Reading a Designed Interface on a DUF1722 Protein, One Substitution at a Time

The target is a DUF1722 domain-containing protein from Paenibacillus, possibly one domain of a longer chain. The binder is a minibinder of 72 residues. Every structure and every outcome below is computed by a structure prediction model; none has been measured in an assay.

Target sequence: MWEVMCEAKNNWQPDSEQIALKQSKKQAEQFWASNKYDVMARGYASYKQISARYRDASTAADYEAAMHSISHTLSVLPYTMKGLRTSVEHMWGYVSKHVHEEERAVFQHIFDTLEWQSETSELEPDAFETAAPLLLLIQEFAIKYDVTYIKQTMANSFPRLAENHQQDHN

Starting design: SKREKLVRALIKRVIADIELLTLLTRSYEREGEEYTREMIERQSRFLIRSIRKLRRNIILLRREIRERRRRS

Modelled complex:
Amino acid sequence: MWEVMCEAKNNWQPDSEQIALKQSKKQAEQFWASNKYDVMARGYASYKQISARYRDASTAADYEAAMHSISHTLSVLPYTMKGLRTSVEHMWGYVSKHVHEEERAVFQHIFDTLEWQSETSELEPDAFETAAPLLLLIQEFAIKYDVTYIKQTMANSFPRLAENHQQDHN
Amino acid sequence: SKREKLVRALIKRVIADIELLTLLTRSYEREGEEYTREMIERQSRFLIRSIRKLRRNIILLRREIRERRRRS
């Protein structure tokens, strides 16, 4: 009797909680990878806060809460020039070593041309439109040079880049 | 003025948008990739919006200049 119970324990499969945790973690990590630079583009503080939630997560509920905070951030925080600059710089760090010198020079010229800290943002407050050409160029290069991490991340983030969702004229 | 600074920045932005569109067009001519064609279409829309934004701010700048001259 006792040995049969011990053998059953030795042949034990992961319980439903272990399976649920593993699935929750995988889903949450994929969700973060798909959205981290979109979050960063809204504010580096939000990126760091969510990143810390992932680092400290140990239960399925922790991962679910982390995903919720991502969705909340994406729904309520606007893009900022400072956040977009930081996000562009981070993504460019993955891409820049794979492009040709001419392409790198064009990227750098456009980057240097933009008014990242302009007080004029009060008059034209759409930060995303300001940075959009650099985001587009990073996406083009990630696809062209098969920079997998950035290609996958950008395929599911920055939805305004993929579609003309800007407000109509006026 | 802030408006004047914005107009100058928007001119630089339109030039940058054209440079990016040129890069994408050359890439498409060379390689013919569908994703590059899609990016050309998206960038063309961004360029049009940048030009409209520049035009709007030039109109507003001219109004501001006229108002300053009238008050002086």

In its predicted pose, the starting design lays two helices against the target. Helix 1 begins over an acidic patch, where the binder's K2 and K5 form salt bridges with the target's E122 and E119, and L6 packs on T120, L123 and E124. Further along, A16, L20 and L23 follow a greasier strip made by the target's V106, I110, P133, L136 and L137. Helix 2 starts with Y35 against the target's E140 and I143, continues through M39 and F46, and ends with R49, R56 and N57 near the acidic E129 and E124. So the surface offers two things at once: negative charge and greasy patches. Each mutant below changes one or two binder residues in the best design so far, called the baseline. Before reading each answer, try to predict it.

1. What happens when a charged residue in the middle of helix 1 becomes a greasy one, and an arginine late in helix 2 becomes a lysine, as in E19M+R52K? The mutant scores level with the baseline, which stays as it is. E19 had a hydrogen bond to the target's H109, and M19 packs on that same histidine instead. R52 had packed on and hydrogen-bonded to the target's H169, while K52 finds no steady partner. Perhaps neither original contact contributes much, or the methionine's packing makes up for what the lysine loses.

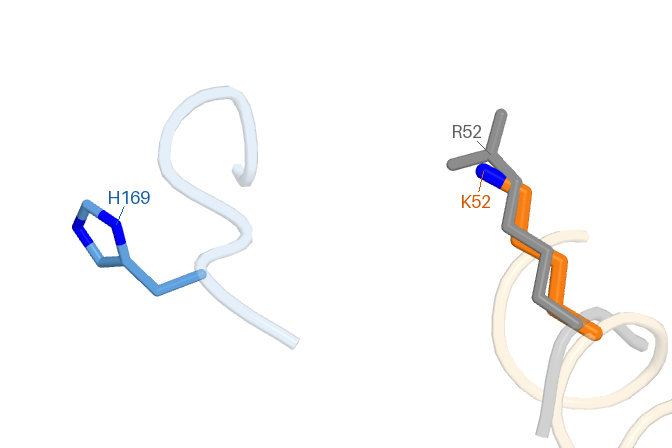
R52K beside the target's H169, with the old side chain in gray, the new one in orange and the target in blue. Here and below, any dashes link polar atoms that lie close in one sampled model; only those that persist from model to model count as bonds in the text.

2. Near the start of helix 1, L6 is a greasy residue facing the target. How does the design take L6P, which swaps it for another nonpolar residue, but a rigid one? This mutant scores far below the baseline and is not kept. L6 had packed on the target's T120, L123 and E124; with P6 the model settles on no reliable arrangement, so there are no new contacts to read. The likely reason is that proline disrupts a helix when placed inside one, which would disturb much more than a single side chain.

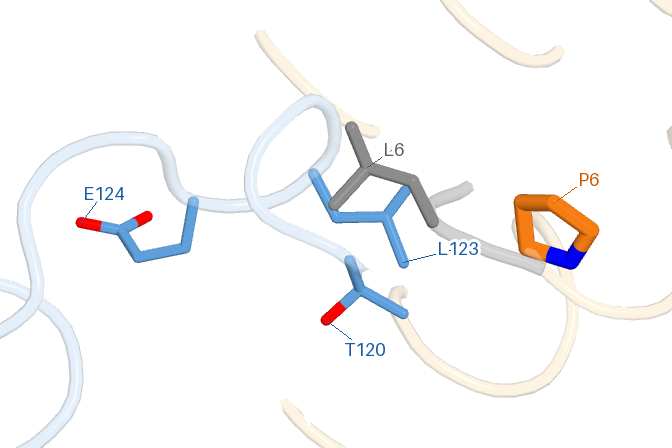
L6P, with the target's T120, L123 and E124.

3. On the inner part of helix 2, what do M39R+R42Q do together, one adding a positive charge and the other removing one? The mutant is a poorer predicted binder, and the baseline stands. M39 had packed on the target's L136, Q139 and E140, whereas R42 had only grazed its surroundings. The new pose is too uncertain to show where R39 and Q42 go. A charged side chain probably suits the greasy L136 less well than methionine does, but the two substitutions were not tested apart.

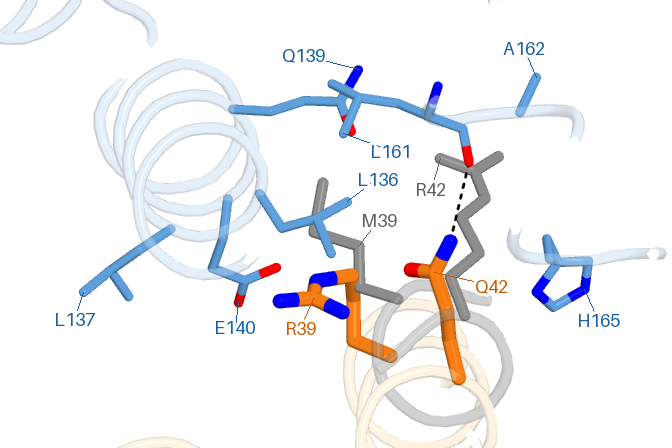
M39R and R42Q, with the target's L136, L137, Q139, E140, L161, A162 and H165.

4. At the far end of helix 1, E31 is acidic. Is E31L, which trades its charge for a greasy side chain, a gain or a loss? Computed binding goes down, and the substitution is dropped. E31 made only slight contact with the target's K144, and the mutant's own pose is too unsure to interpret. One plausible reading is that a negative charge near a positive lysine helps even without close contact, and leucine cannot supply it.

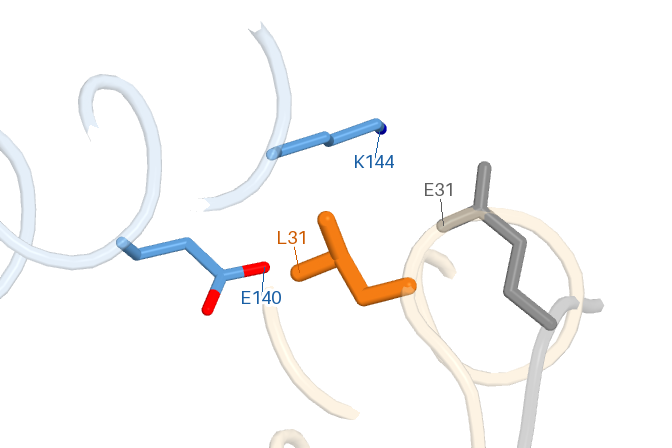
E31L, laid onto the earlier design's pose, with the target's E140 and K144.

5. S50 lies on helix 2 and has no steady contact with the target. Does S50T, which adds just one methyl group, change anything? The mutant scores far above the baseline and becomes the new one. T50 does not touch the target either. Elsewhere, the binder's A16 now packs on H109, L20 on V106 and L23 on E102, while R13 loses its hydrogen bond to the backbone of E129, and both R13 and L20 come off P133. These shifts go both ways, and the contacts do not explain so large a gain.

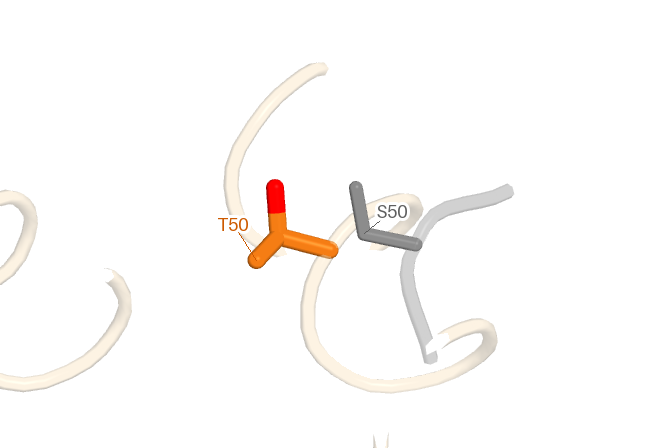
S50T, with no target residue close enough to be drawn.

6. Y35 opens helix 2 with an aromatic ring. What does Y35L do, keeping a greasy side chain but removing the ring and its hydroxyl? It scores about the same, so the baseline is unchanged. The tyrosine had packed on the target's E140, I143 and K144; the leucine gives up E140 but still covers the other two. A greasy side chain seems to be enough to hold this spot next to I143, though it brings no predicted advantage.

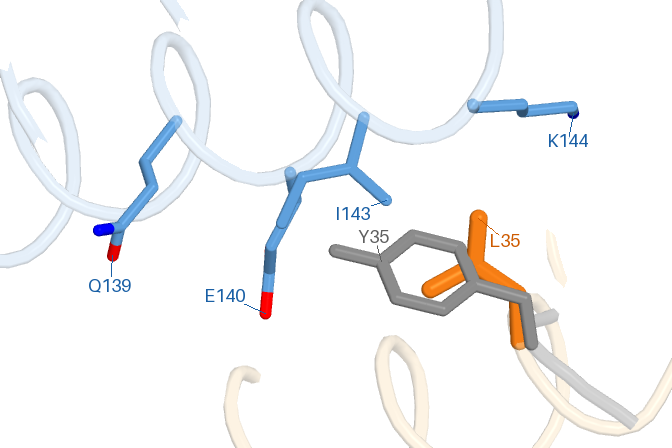
Y35L, with the target's Q139, E140, I143 and K144.

7. Would a large ring on helix 1 help if it came with a smaller, weaker base on helix 2, as in A9Y+R45H? Computed binding goes down, and neither substitution is carried forward. On its own terms Y9 looks productive: A9 had only brushed T113, and the tyrosine packs on the target's T113, L114 and E115. Position 45 changes little, with slight contact before and after. Yet A16 loses H109, and Y35 loses both E140 and I143. The bulk of Y9 may cost more in fit than it earns locally, although the pair leaves this unproven.

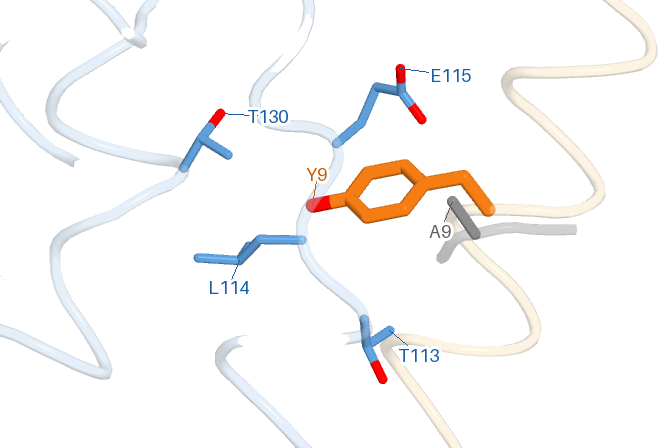
A9Y, with the target's T113, L114, E115 and T130.

8. Position 35 comes up again, this time stripped of its side chain, while an arginine further down helix 2 loses its charge: Y35G+R56Q. Which way does it go? The mutant is a poorer predicted binder and is set aside. G35 has no steady contact where Y35 had covered E140, I143 and K144, and Q56 lacks the salt bridge that R56 made with the target's E124. The binder's K53 picks up a salt bridge to E124, which evidently is not enough. With both contacts gone together, the blame cannot be divided.

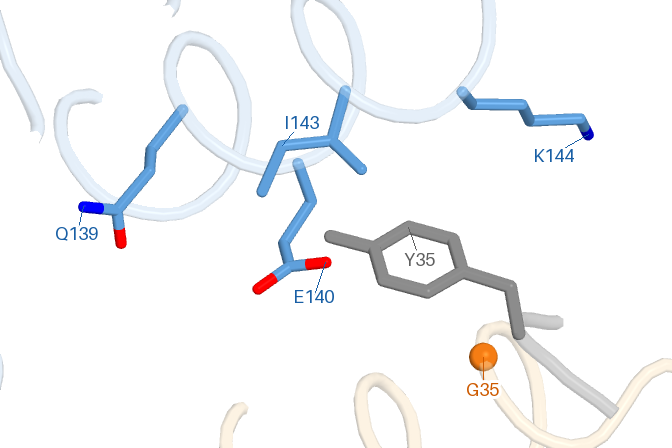
Y35G, with the target's Q139, E140, I143 and K144.

9. What if two greasy side chains, one on each helix, are cut back at once, as in L23N+M39G? This mutant scores far below the baseline, which remains in place. L23 had packed on the target's E102 and E103, and M39 on E140 and F141. No trustworthy pose emerges for the new pair. The probable cause is lost greasy surface, since asparagine is polar and glycine has no side chain at all, but the result does not say which change hurts more.

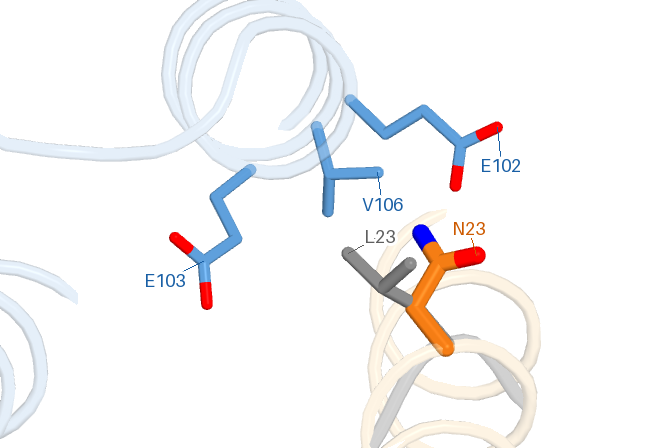
L23N, laid onto the earlier design's pose, with the target's E102, E103 and V106.

10. K5 sits near the start of helix 1. How does K5M fare, with a side chain of similar length but no charge? It scores below the baseline and is not kept. K5 had a salt bridge with the target's E119; M5 only skims E119 and T120. Further away, Q43 gains packing on L136 and Y35 loses I143. Since this substitution was made alone, the drop belongs to it, and the simplest inference is that an acidic partner wants a positive charge here.

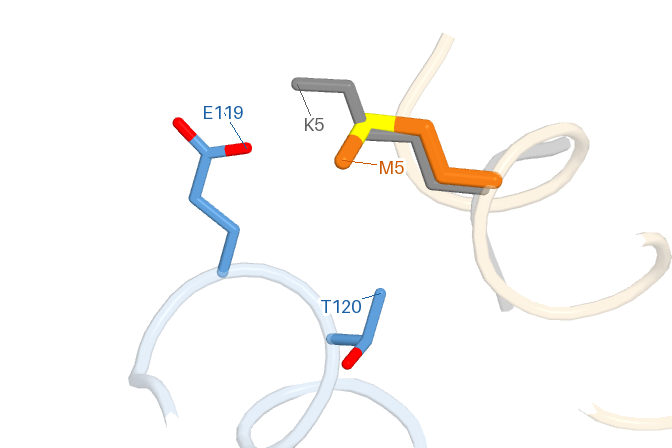
K5M, with the target's E119 and T120.

11. Now two changes of charge on helix 2: Y35K adds a positive one, and R49D turns a positive one negative. What should Y35K+R49D do? The mutant scores far below the baseline and is rejected. Y35 had packed on E140, I143 and K144, and R49 had a salt bridge with the target's E129. The pose becomes too doubtful to read new contacts. Repulsion is a fair guess, because D49 would face an acidic residue and K35 would sit near the target's own lysine, though the shares remain unknown.

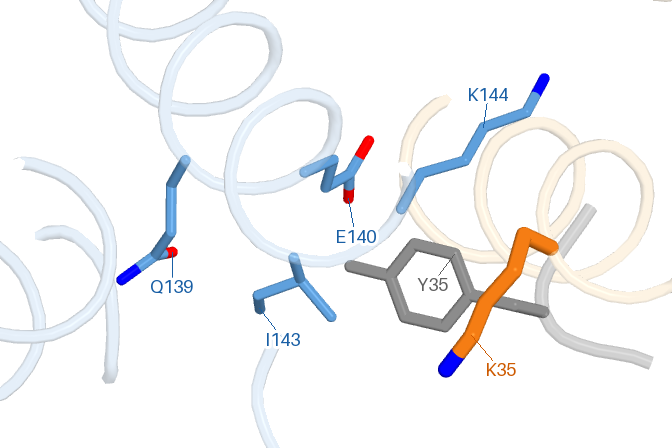
Y35K, with the target's Q139, E140, I143 and K144.

12. Does Y35H+M39A, a smaller polar ring together with a shortened greasy side chain, raise or lower the prediction? Computed binding goes up, and this mutant becomes the baseline. H35 keeps the packing on I143 and K144 and adds a hydrogen bond to the target's E140. A39 still packs on E140 but leaves F141. Nearby, S27 gains a hydrogen bond to K144 and T36 one to E140, while R42 and Q43 lose their polar contacts with E140. Histidine may suit this mixed spot because it is both aromatic and polar, but M39A could share the credit.

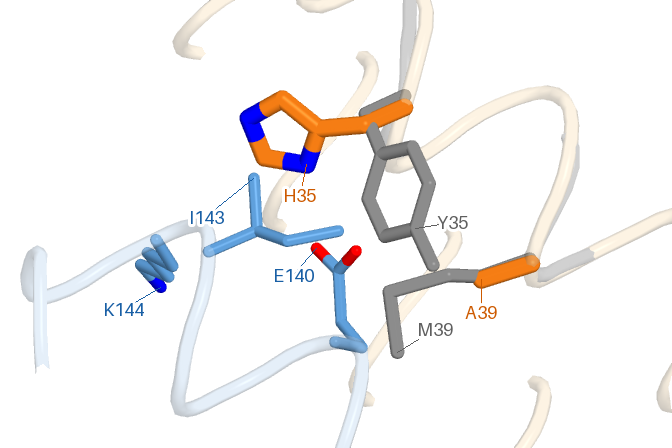
Y35H and M39A, with the old binder laid onto the new pose and the target's E140, I143 and K144.

13. L24N+R56E puts a polar residue on helix 1 and reverses a charge on helix 2. How much does that matter? Hardly at all: the mutant scores about level, and the baseline stays. L24 had only grazed the target's L137 and E140, and N24 does the same. R56 had been in slight contact with E124 and D168, and E56 has no steady contact. The likeliest reason is that neither side chain was doing much at this stage. K12 gains a salt bridge with E115 here, without a visible benefit.

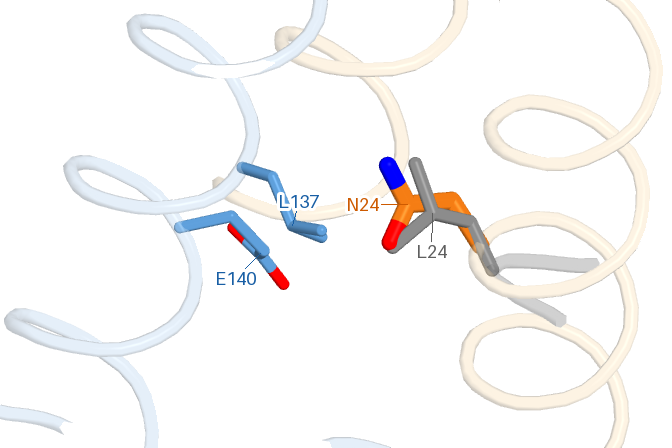
L24N, with the target's L137 and E140.

14. Midway along helix 1, D17F replaces an acidic residue with a large ring, and L20V trims a greasy one. What does D17F+L20V do? It is a better predicted binder and becomes the baseline. D17 had barely met the target's P133, whereas F17 packs on both A132 and P133. V20 keeps L137 but gives up V106 and I110. Alongside, K12 forms a salt bridge with E115, R13 packs on E129 and A16 on P133. A greasy ring plausibly suits the nonpolar A132 and P133 better than a charge does, though the two substitutions were never separated.

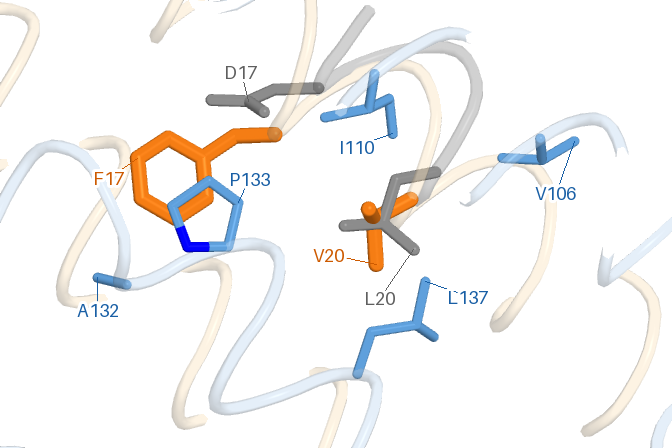
D17F and L20V, with the target's V106, I110, A132, P133 and L137.

15. Can A39Y+R45V improve helix 2, with a big ring at one position and a greasy, uncharged side chain at the other? The mutant scores about the same, and the baseline holds. Y39 reaches much more than A39 did: it packs on the target's L136, Q139, E140 and I143 and hydrogen-bonds to Q139. V45, however, loses the packing and hydrogen bond that R45 had with N164. The gain and the loss may cancel, but this mutant alone cannot show it.

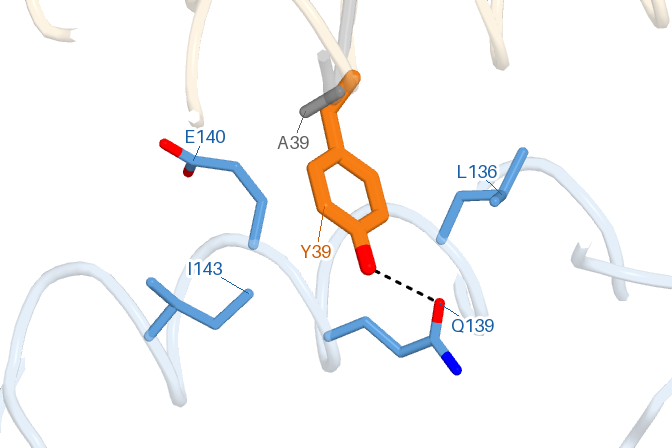
A39Y, with the target's L136, Q139, E140 and I143.

16. K12R+F17L looks gentle: one positive residue for another, one greasy residue for another. Is it? Computed binding goes down, so both are discarded. R12 keeps its charge but loses the salt bridge with the target's E115, only brushing T113. L17 packs on I110 and P133 but no longer on A132. Around them, A9 leaves E115, R13 leaves E129 and A16 leaves P133. Leucine's smaller size may leave the patch less well covered, but the arginine could be just as responsible.

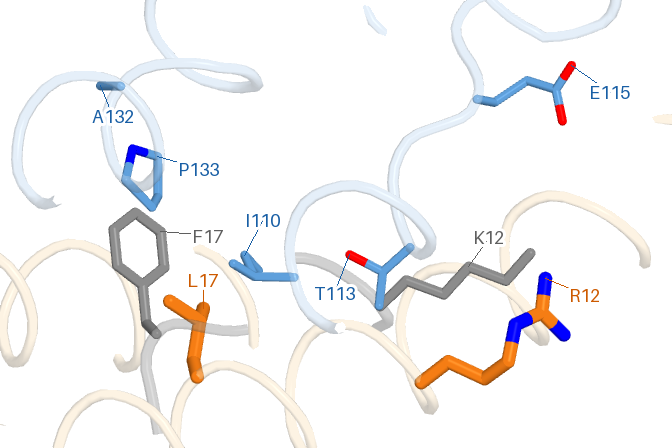
K12R and F17L, with the target's I110, T113, E115, A132 and P133.

17. R3K+R42T makes a mild change at the start of helix 1 and removes a charge from helix 2. Better, worse or neither? Neither: the score is about level, and the baseline is kept. R3 had packed on the target's L123, and K3 barely meets it. T42 still packs on L136 but lacks the hydrogen bond R42 made to Q139. R45 also loses its hydrogen bond to N164, while E19 gains packing on I110. It seems that the retained packing on L136 is enough at position 42.

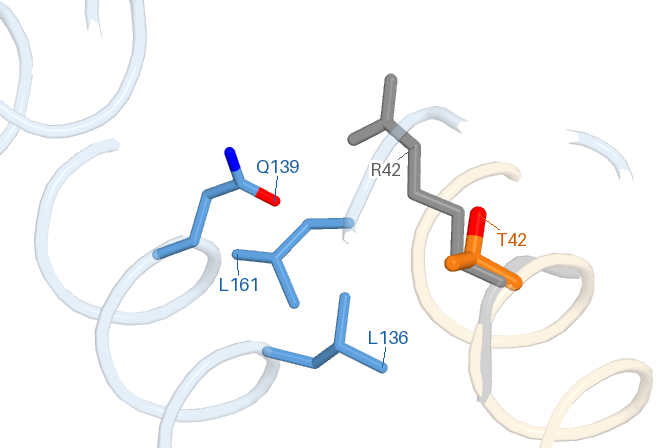
R42T, with the target's L136, Q139 and L161.

18. K2Y+R42L exchanges two positive side chains for an aromatic one and a greasy one. What is the effect? Again the mutant scores about the same, and the baseline does not move. Y2 gives up the salt bridge K2 had with the target's E122 and lightly touches E119 and L123. L42 keeps L136 but not the hydrogen bond to Q139. Perhaps the K2 salt bridge, at the edge of the contact area, is worth little by itself, or something else offsets its loss.

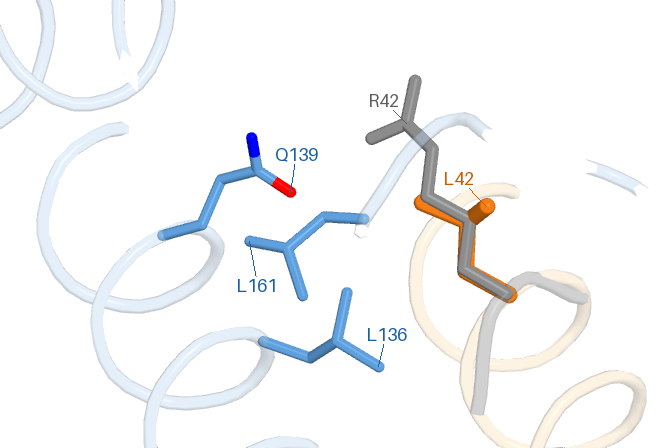
R42L, with the target's L136, Q139 and L161.

The overall best is therefore the baseline carrying S50T, Y35H, M39A, D17F and L20V. It scores far above the starting design, and its predicted interface is confident.

Final design: SKREKLVRALIKRVIAFIEVLTLLTRSYEREGEEHTREAIERQSRFLIRTIRKLRRNIILLRREIRERRRRS

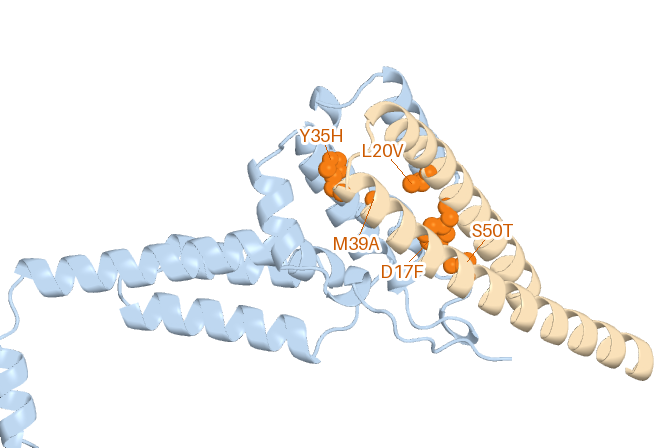
The whole final complex, with the target in pale blue, the binder in pale orange and the side chains that differ from the start as orange spheres.

What does this target want from a binder? The predictions favor positive charge opposite its acidic residues. K5 facing E119 is the clearest case, because K5M was tested alone. R49 facing E129 probably belongs here too, but R49D came with another substitution. Not every charge counts equally: K2 and R56 were each replaced in a mutant that scored level. Near K144 the preference reverses, and an acidic residue such as E31 is favored.

Along the middle of helix 1, the predictions favor greasy side chains: L23 near V106, and F17 over A132 and P133, each supported only by paired substitutions. The helix itself also matters, and proline at position 6 is strongly disfavored.

Position 35 wants a side chain that can cover I143 and K144. Tyrosine and leucine score level, and histidine appears in a better mutant; glycine and lysine appear in poorer ones. Position 39 accepts alanine, and tyrosine gave no net gain, while arginine and glycine came with losses in pairs. Position 42 is forgiving as long as L136 stays covered.

Finally, S50T is a reminder to stay modest. One of the largest predicted gains comes from a residue that touches nothing on the target, so a list of contacts is a guide to this interface and not a full account of it.